Researcher: The target is cell division protein ZapA from an Alphaproteobacteria bacterium.

Target sequence: MGQVSVPVNGRSYAITCDDGQETRIRRLAQYVDAKVAGFVGSVGQVGEARLLLLAALVIADELSDANDALERERGRAENPSNGKGETAGQVAPIAARLQTP

Starting minibinder: SESMKETALRLAKKGSPVAKVLFDVFREAAPKGVDPLIYLAEEKENFYKKEVIEALKKILDDPRVSDEQKEKIRKAIEKAQ

Predicted starting complex, target first:
Amino acid sequence: MGQVSVPVNGRSYAITCDDGQETRIRRLAQYVDAKVAGFVGSVGQVGEARLLLLAALVIADELSDANDALERERGRAENPSNGKGETAGQVAPIAARLQTP
Amino acid sequence: SESMKETALRLAKKGSPVAKVLFDVFREAAPKGVDPLIYLAEEKENFYKKEVIEALKKILDDPRVSDEQKEKIRKAIEKAQ
């Protein structure tokens, strides 16, 4: 059983974790801390719980966008013709009405 | 790292409602939140420009905000409209 101390907004939080998870938890906490630091730089110390909630909302919004983007990619991969916009039989070259070269 | 005002603008450009939560924090943090709100009001592609202007108008009634900052706010509202 491991324990990691992670700083967020200058306060250390002790987290008990499985052995070998310390580096991952520390890296994730650094990402959260970067969000909070940006807020504090702009508006000051507006309350620790509030700062963490704001960081969580921004991260959740980023996750929602990433999930939406992944779903669009999955939909295109499952139906490539739908994602390409081509119709059956359209791979033949369209006879060029020559655009001025 | 990205500043809170830059984060708020990025969210506002894509129409995220989280942007409006950040605007409320800037308003409540007056006088510190004044310059971030002015920054947001001056950006042309802000989906929530009306809400930023409303937040700035509320700050004009805030006694914590200096006369110099209120003048900056009035100019920003005038320019944005």

All structures and binding effects here are computed predictions, not measurements.

What happens in the first round, with lysine in place of the binder's Ser16 and methionine in place of its Lys32?

Modeller: Predicted affinity decreases. Loop residue Ser16 hydrogen-bonded to the target's Asp61, and Lys32 in helix 3 lay against the target's Val43 and Gly44. The variant has no reliable placement, and either substitution could be responsible.

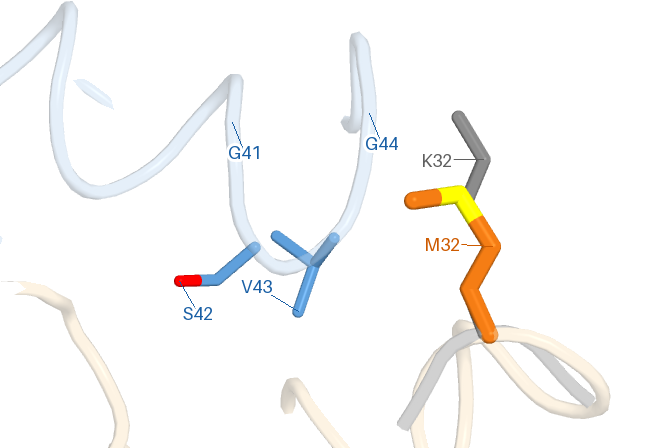
Methionine in place of Lys32 near target Val43 and Gly44, with the old side chain gray, the new orange and target residues blue. These views use one predicted model apiece and draw its polar contacts as dashes; only those that persist from model to model count as bonds in the text.

Researcher: And asparagine in place of the binder's Ser1, with valine in place of Phe26?

Modeller: Predicted binding is about the same. Position 1 only grazes target Ala34 either way. In helix 2, valine gives up most of Phe26's contact with target Val43, so that ring seems dispensable.

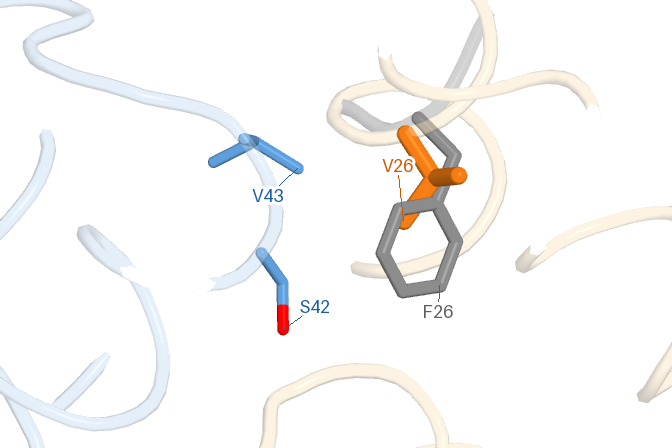
Valine in place of Phe26, beside target Ser42 and Val43.

Researcher: What about glutamine in place of the binder's Ser16 and isoleucine in place of Val18?

Modeller: Predicted affinity falls sharply. Val18 in helix 2 nestled against target Leu57 and Asp61, beside the Ser16 hydrogen bond. Both replacements are larger and may crowd this spot, but no dependable pose emerges to show it.

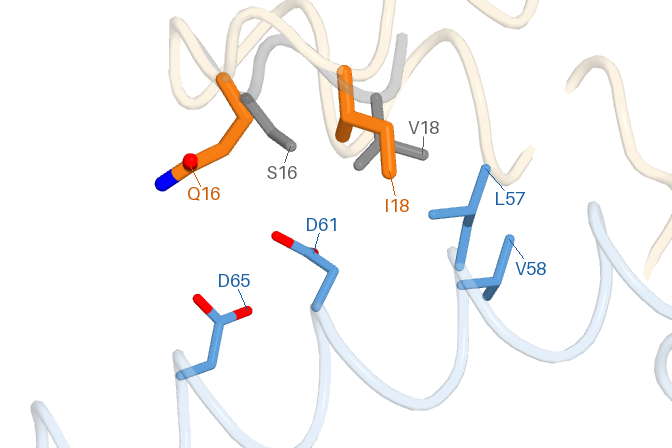
Glutamine in place of Ser16 and isoleucine in place of Val18, near target Leu57 and Asp61.

Researcher: Phenylalanine in place of the binder's Met4, and alanine in place of Glu28?

Modeller: The pair is computed to be unfavorable. Met4 in helix 1 covered target Phe39, Ser42 and Val43, while the ring reaches Gly38 and Phe39. Alanine also removes Glu28's salt bridge to target Arg50, so both losses may contribute.

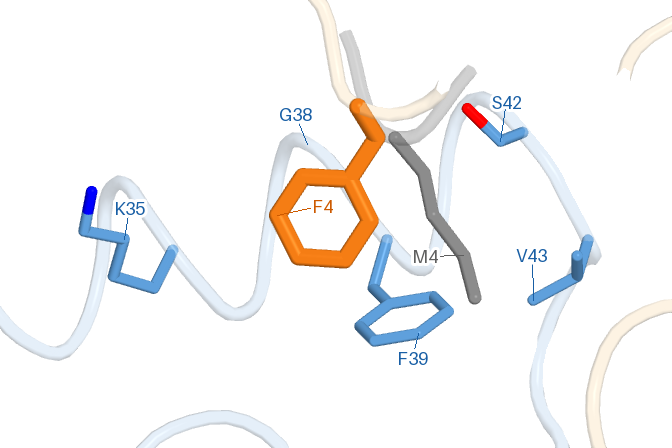
Phenylalanine in place of Met4, near target Gly38, Phe39, Ser42 and Val43.

Researcher: Alanine in place of the binder's Val25?

Modeller: Predicted affinity increases, making this the running best. Valine pressed against target Val43 and Leu54, which alanine merely brushes, but the binder's Val21 now meets target Leu57. The smaller side chain may let helix 2 settle more comfortably.

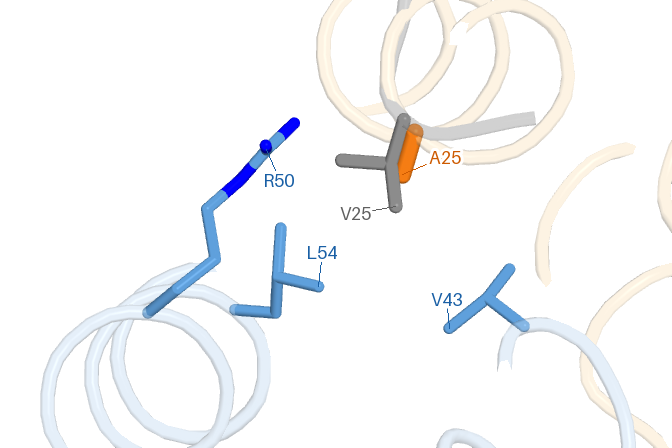
Alanine in place of Val25, facing target Val43, Arg50 and Leu54.

Researcher: Keeping Ala25, what about tyrosine in place of the binder's Lys14 and phenylalanine in place of Ser16?

Modeller: Predicted binding is much weaker, and the placement becomes uncertain. Lys14 in helix 1 formed salt bridges with target Asp61 and Asp65. Neither ring supplies that charge, and phenylalanine cannot reproduce serine's hydrogen bond, so this acidic patch probably loses its partners.

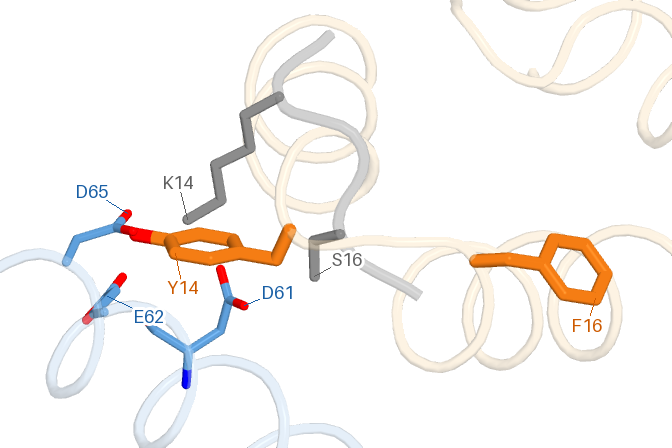
Tyrosine in place of Lys14 and phenylalanine in place of Ser16, overlaid on the earlier pose near target Asp61 and Asp65.

Researcher: And arginine in place of the binder's Lys14?

Modeller: Predicted affinity holds steady. Arginine keeps the salt bridges to target Asp61 and Asp65, suggesting that either long, positive side chain serves. The running best retains lysine.

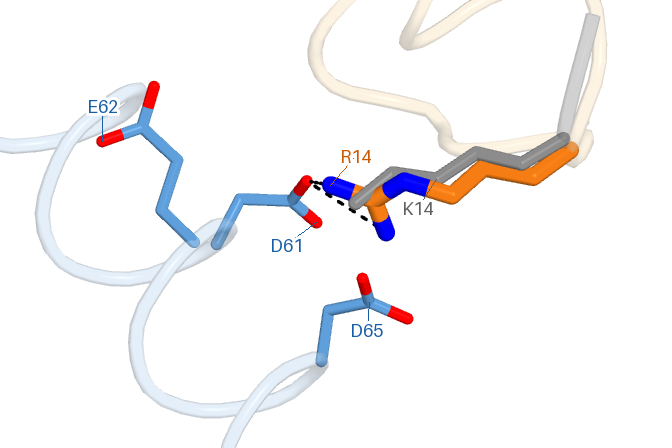
Arginine in place of Lys14, with target Asp61, Glu62 and Asp65.

Researcher: Arginine in place of the binder's Lys32?

Modeller: The substitution is computed to be neutral and is not kept. Lysine rested on target Ser42 and Val43. Arginine rests on Val43 and Gly44 and hydrogen-bonds to the backbone of Val40 and Gly41, perhaps only replacing bonds to water.

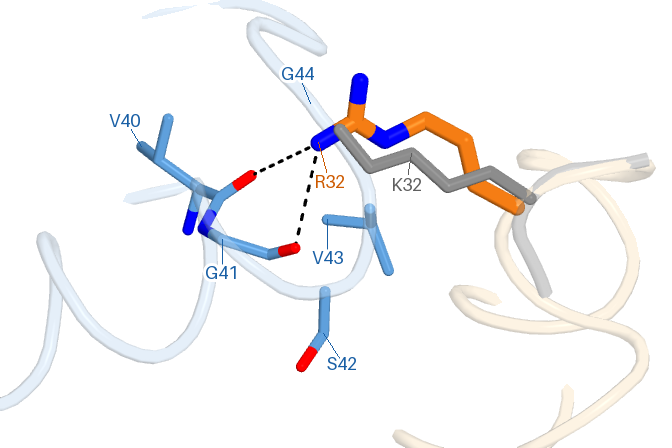
Arginine in place of Lys32, beside target Val40 through Gly44.

Researcher: Isoleucine in place of the binder's Leu11, with glutamate in place of Lys57?

Modeller: Predicted affinity barely moves, so neither stays. Isoleucine sits more firmly against target Val58, but the binder's Thr7 loses that contact, and other small gains and losses may cancel. Binder position 57, in helix 4, makes no lasting contact either way.

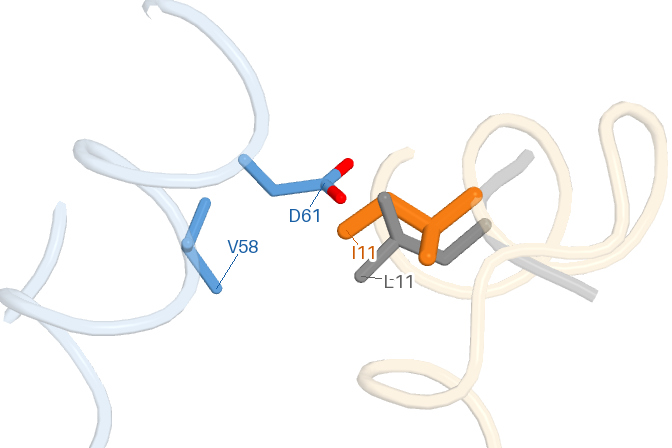
Isoleucine in place of Leu11, near target Val58 and Asp61.

Researcher: Tryptophan in place of the binder's Met4?

Modeller: Predicted affinity falls. The ring touches target Lys35, Gly38, Phe39 and Leu54 and hydrogen-bonds to the Lys35 backbone, yet abandons Ser42 and Val43. The binder's Lys14 and Lys32 also lose some packing, so the extra bulk may disturb the wider fit.

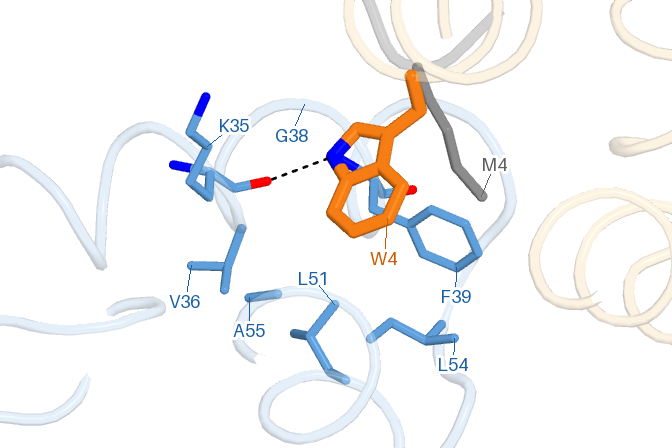
Tryptophan in place of Met4, among target Lys35, Gly38, Phe39 and Leu54.

Researcher: Methionine in place of the binder's Phe26, with serine in place of Pro36?

Modeller: Predicted binding is stronger, and both enter the running best. Methionine touches target Val43 more lightly than the ring did, while Ser36 in helix 3 approaches target Ser42. The binder's Leu22 gains target Leu54 as Val21 leaves Leu57. Helix 2 may be reseating, though neither substitution can be credited alone.

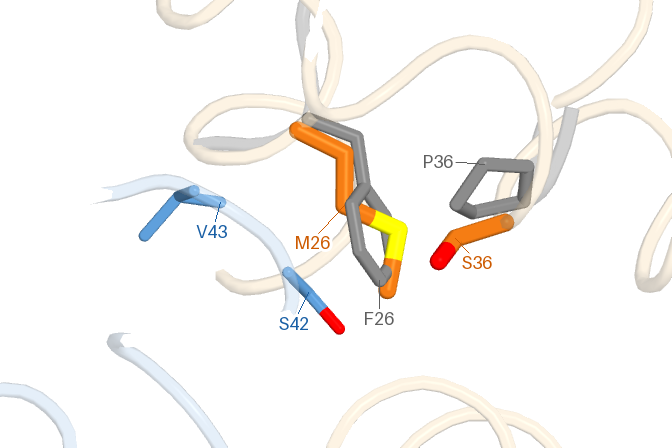
Methionine in place of Phe26 and serine in place of Pro36, near target Ser42 and Val43.

Researcher: From there, proline in place of the binder's Lys5 and leucine in place of Lys20?

Modeller: Predicted affinity rises, and both are carried forward. Their own contacts don't explain it: position 5 still only skims target Ser42, and position 20 has no stable contact. The binder's Ser36 now hydrogen-bonds to target Ser42, hinting at an indirect effect.

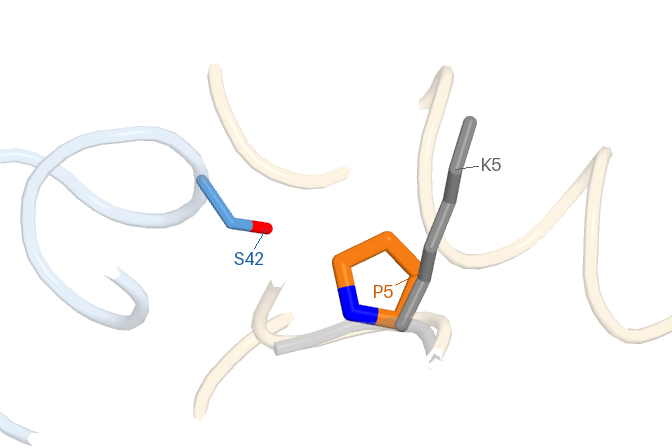
Proline in place of Lys5, near target Ser42.

Researcher: Leucine in place of the binder's Met4, and valine in place of Leu22?

Modeller: Together they are computed to be strongly unfavorable. Leu4 keeps target Phe39 and Ser42 but misses Val43. Val22 scarcely reaches target Leu54, whereas Leu22 lay against Leu54 and Val58. Shorter reach at either site could matter, and the Ser36 hydrogen bond disappears too.

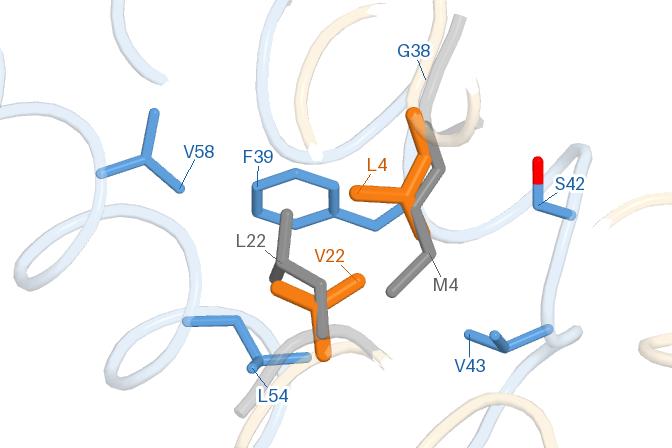
Leucine in place of Met4 and valine in place of Leu22, near target Phe39, Val43, Leu54 and Val58.

Researcher: Valine in place of the binder's Glu2?

Modeller: Predicted binding is essentially unchanged, and Glu2 stays. Either residue at this loop position hardly meets target Gly38, so its chemistry probably matters little.

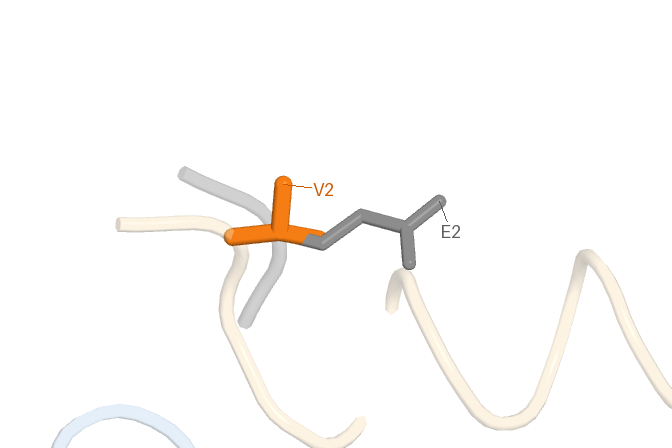
Valine in place of Glu2, with no target residue close enough to draw.

Researcher: Aspartate in place of the binder's Glu28?

Modeller: Predicted affinity stays level. The shorter acid preserves the salt bridge from helix 2 to target Arg50 and also leans against it. Either length appears to work, and the running best keeps glutamate.

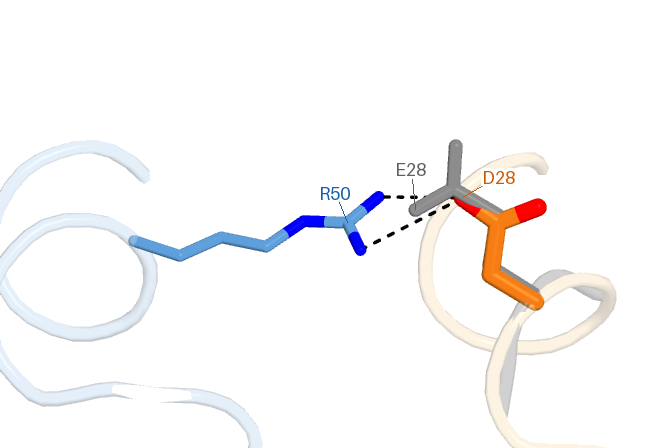
Aspartate in place of Glu28, beside target Arg50.

Researcher: Glutamate in place of the binder's Met4?

Modeller: Predicted affinity decreases steeply. Glutamate hydrogen-bonds to target Ser42 and touches Gly38 and Phe39, but loses Val43. Putting a charge against this largely nonpolar surface is probably costly. The binder's Leu22 also leaves target Val58, and Ser36 loses its hydrogen bond.

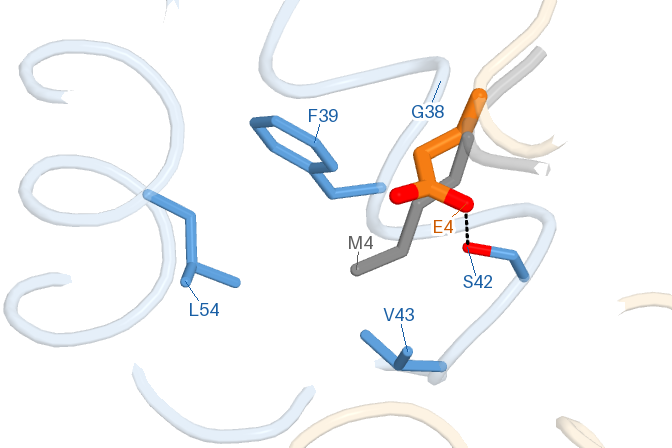
Glutamate in place of Met4, near target Gly38, Phe39 and Ser42.

Researcher: Phenylalanine in place of both Met4 and Met26 in the binder?

Modeller: Predicted binding is far weaker. Phe4 keeps methionine's partners and adds target Gly38, while Phe26 presses on target Ser42 and Val43. However, the binder's Leu22 loses target Leu54, and the Ser36 hydrogen bond goes. The rigid rings may prop the surfaces apart elsewhere.

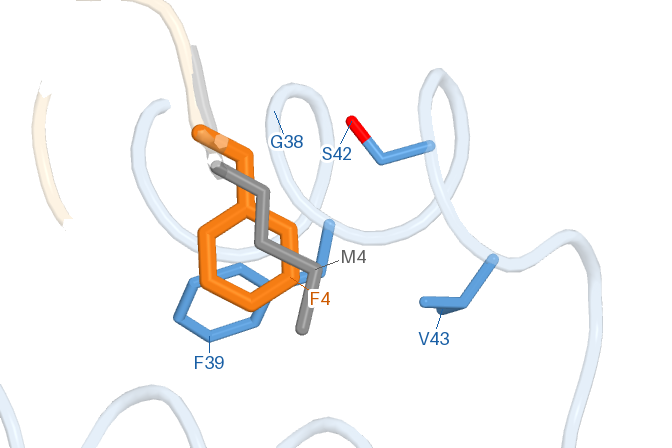
Phenylalanine in place of Met4, with the old binder overlaid on the new pose near target Phe39, Ser42 and Val43.

Researcher: Leucine in place of the binder's Met26?

Modeller: This is computed to be roughly neutral, so methionine remains. Leucine sits closer against target Val43 while the Ser36 hydrogen bond is lost, possibly an even trade.

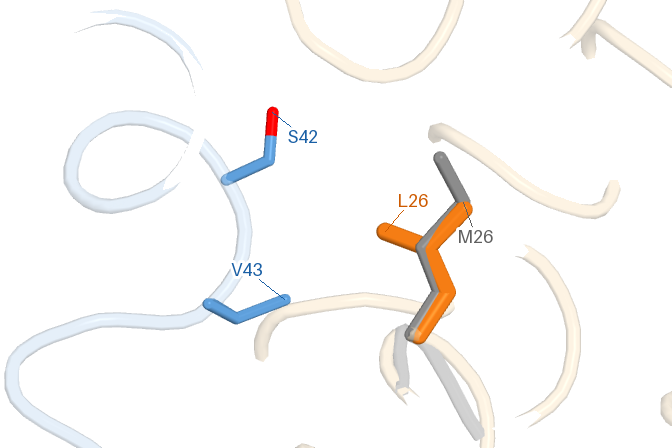
Leucine in place of Met26, beside target Ser42 and Val43.

Researcher: Which design is best overall?

Modeller: The one carrying Pro5, Leu20, Ala25, Met26 and Ser36. Its predicted binding is much stronger than the starting design's, with a confidently modelled interface.

Final sequence: SESMPETALRLAKKGSPVALVLFDAMREAAPKGVDSLIYLAEEKENFYKKEVIEALKKILDDPRVSDEQKEKIRKAIEKAQ

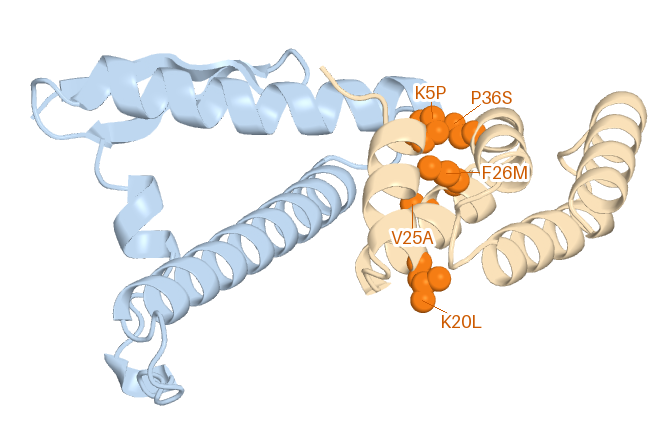
The whole final complex, with the target pale blue, the binder pale orange and side chains that differ from the start as orange spheres.

Researcher: What does this target want from a binder?

Modeller: The predictions favor a snug nonpolar center with matching charges around it. Flexible, uncharged Met4 suits target Phe39, Ser42 and Val43, and every variant replacing it fares worse, although only tryptophan and glutamate appear alone. The binder's Thr7, Val18 and Leu22 cover target Leu54, Leu57 and Val58, while its Ala29 and Lys32 rest on target Val43. Binder position 25 prefers alanine to valine, and position 26 needs no ring.

Around the center, the favored design pairs a positive residue at 14 with target Asp61 and Asp65, Arg10 with target Glu62, and an acid at 28 with target Arg50. Its small Ser16 and Ser36 hydrogen-bond to target Asp61 and Ser42, respectively.

The predictions argue against rings or negative charge at binder position 4. They also caution against enlarging Ser16 or shortening Leu22, though those substitutions always come with another. Added contact at one residue is not enough if the rest of the interface loosens.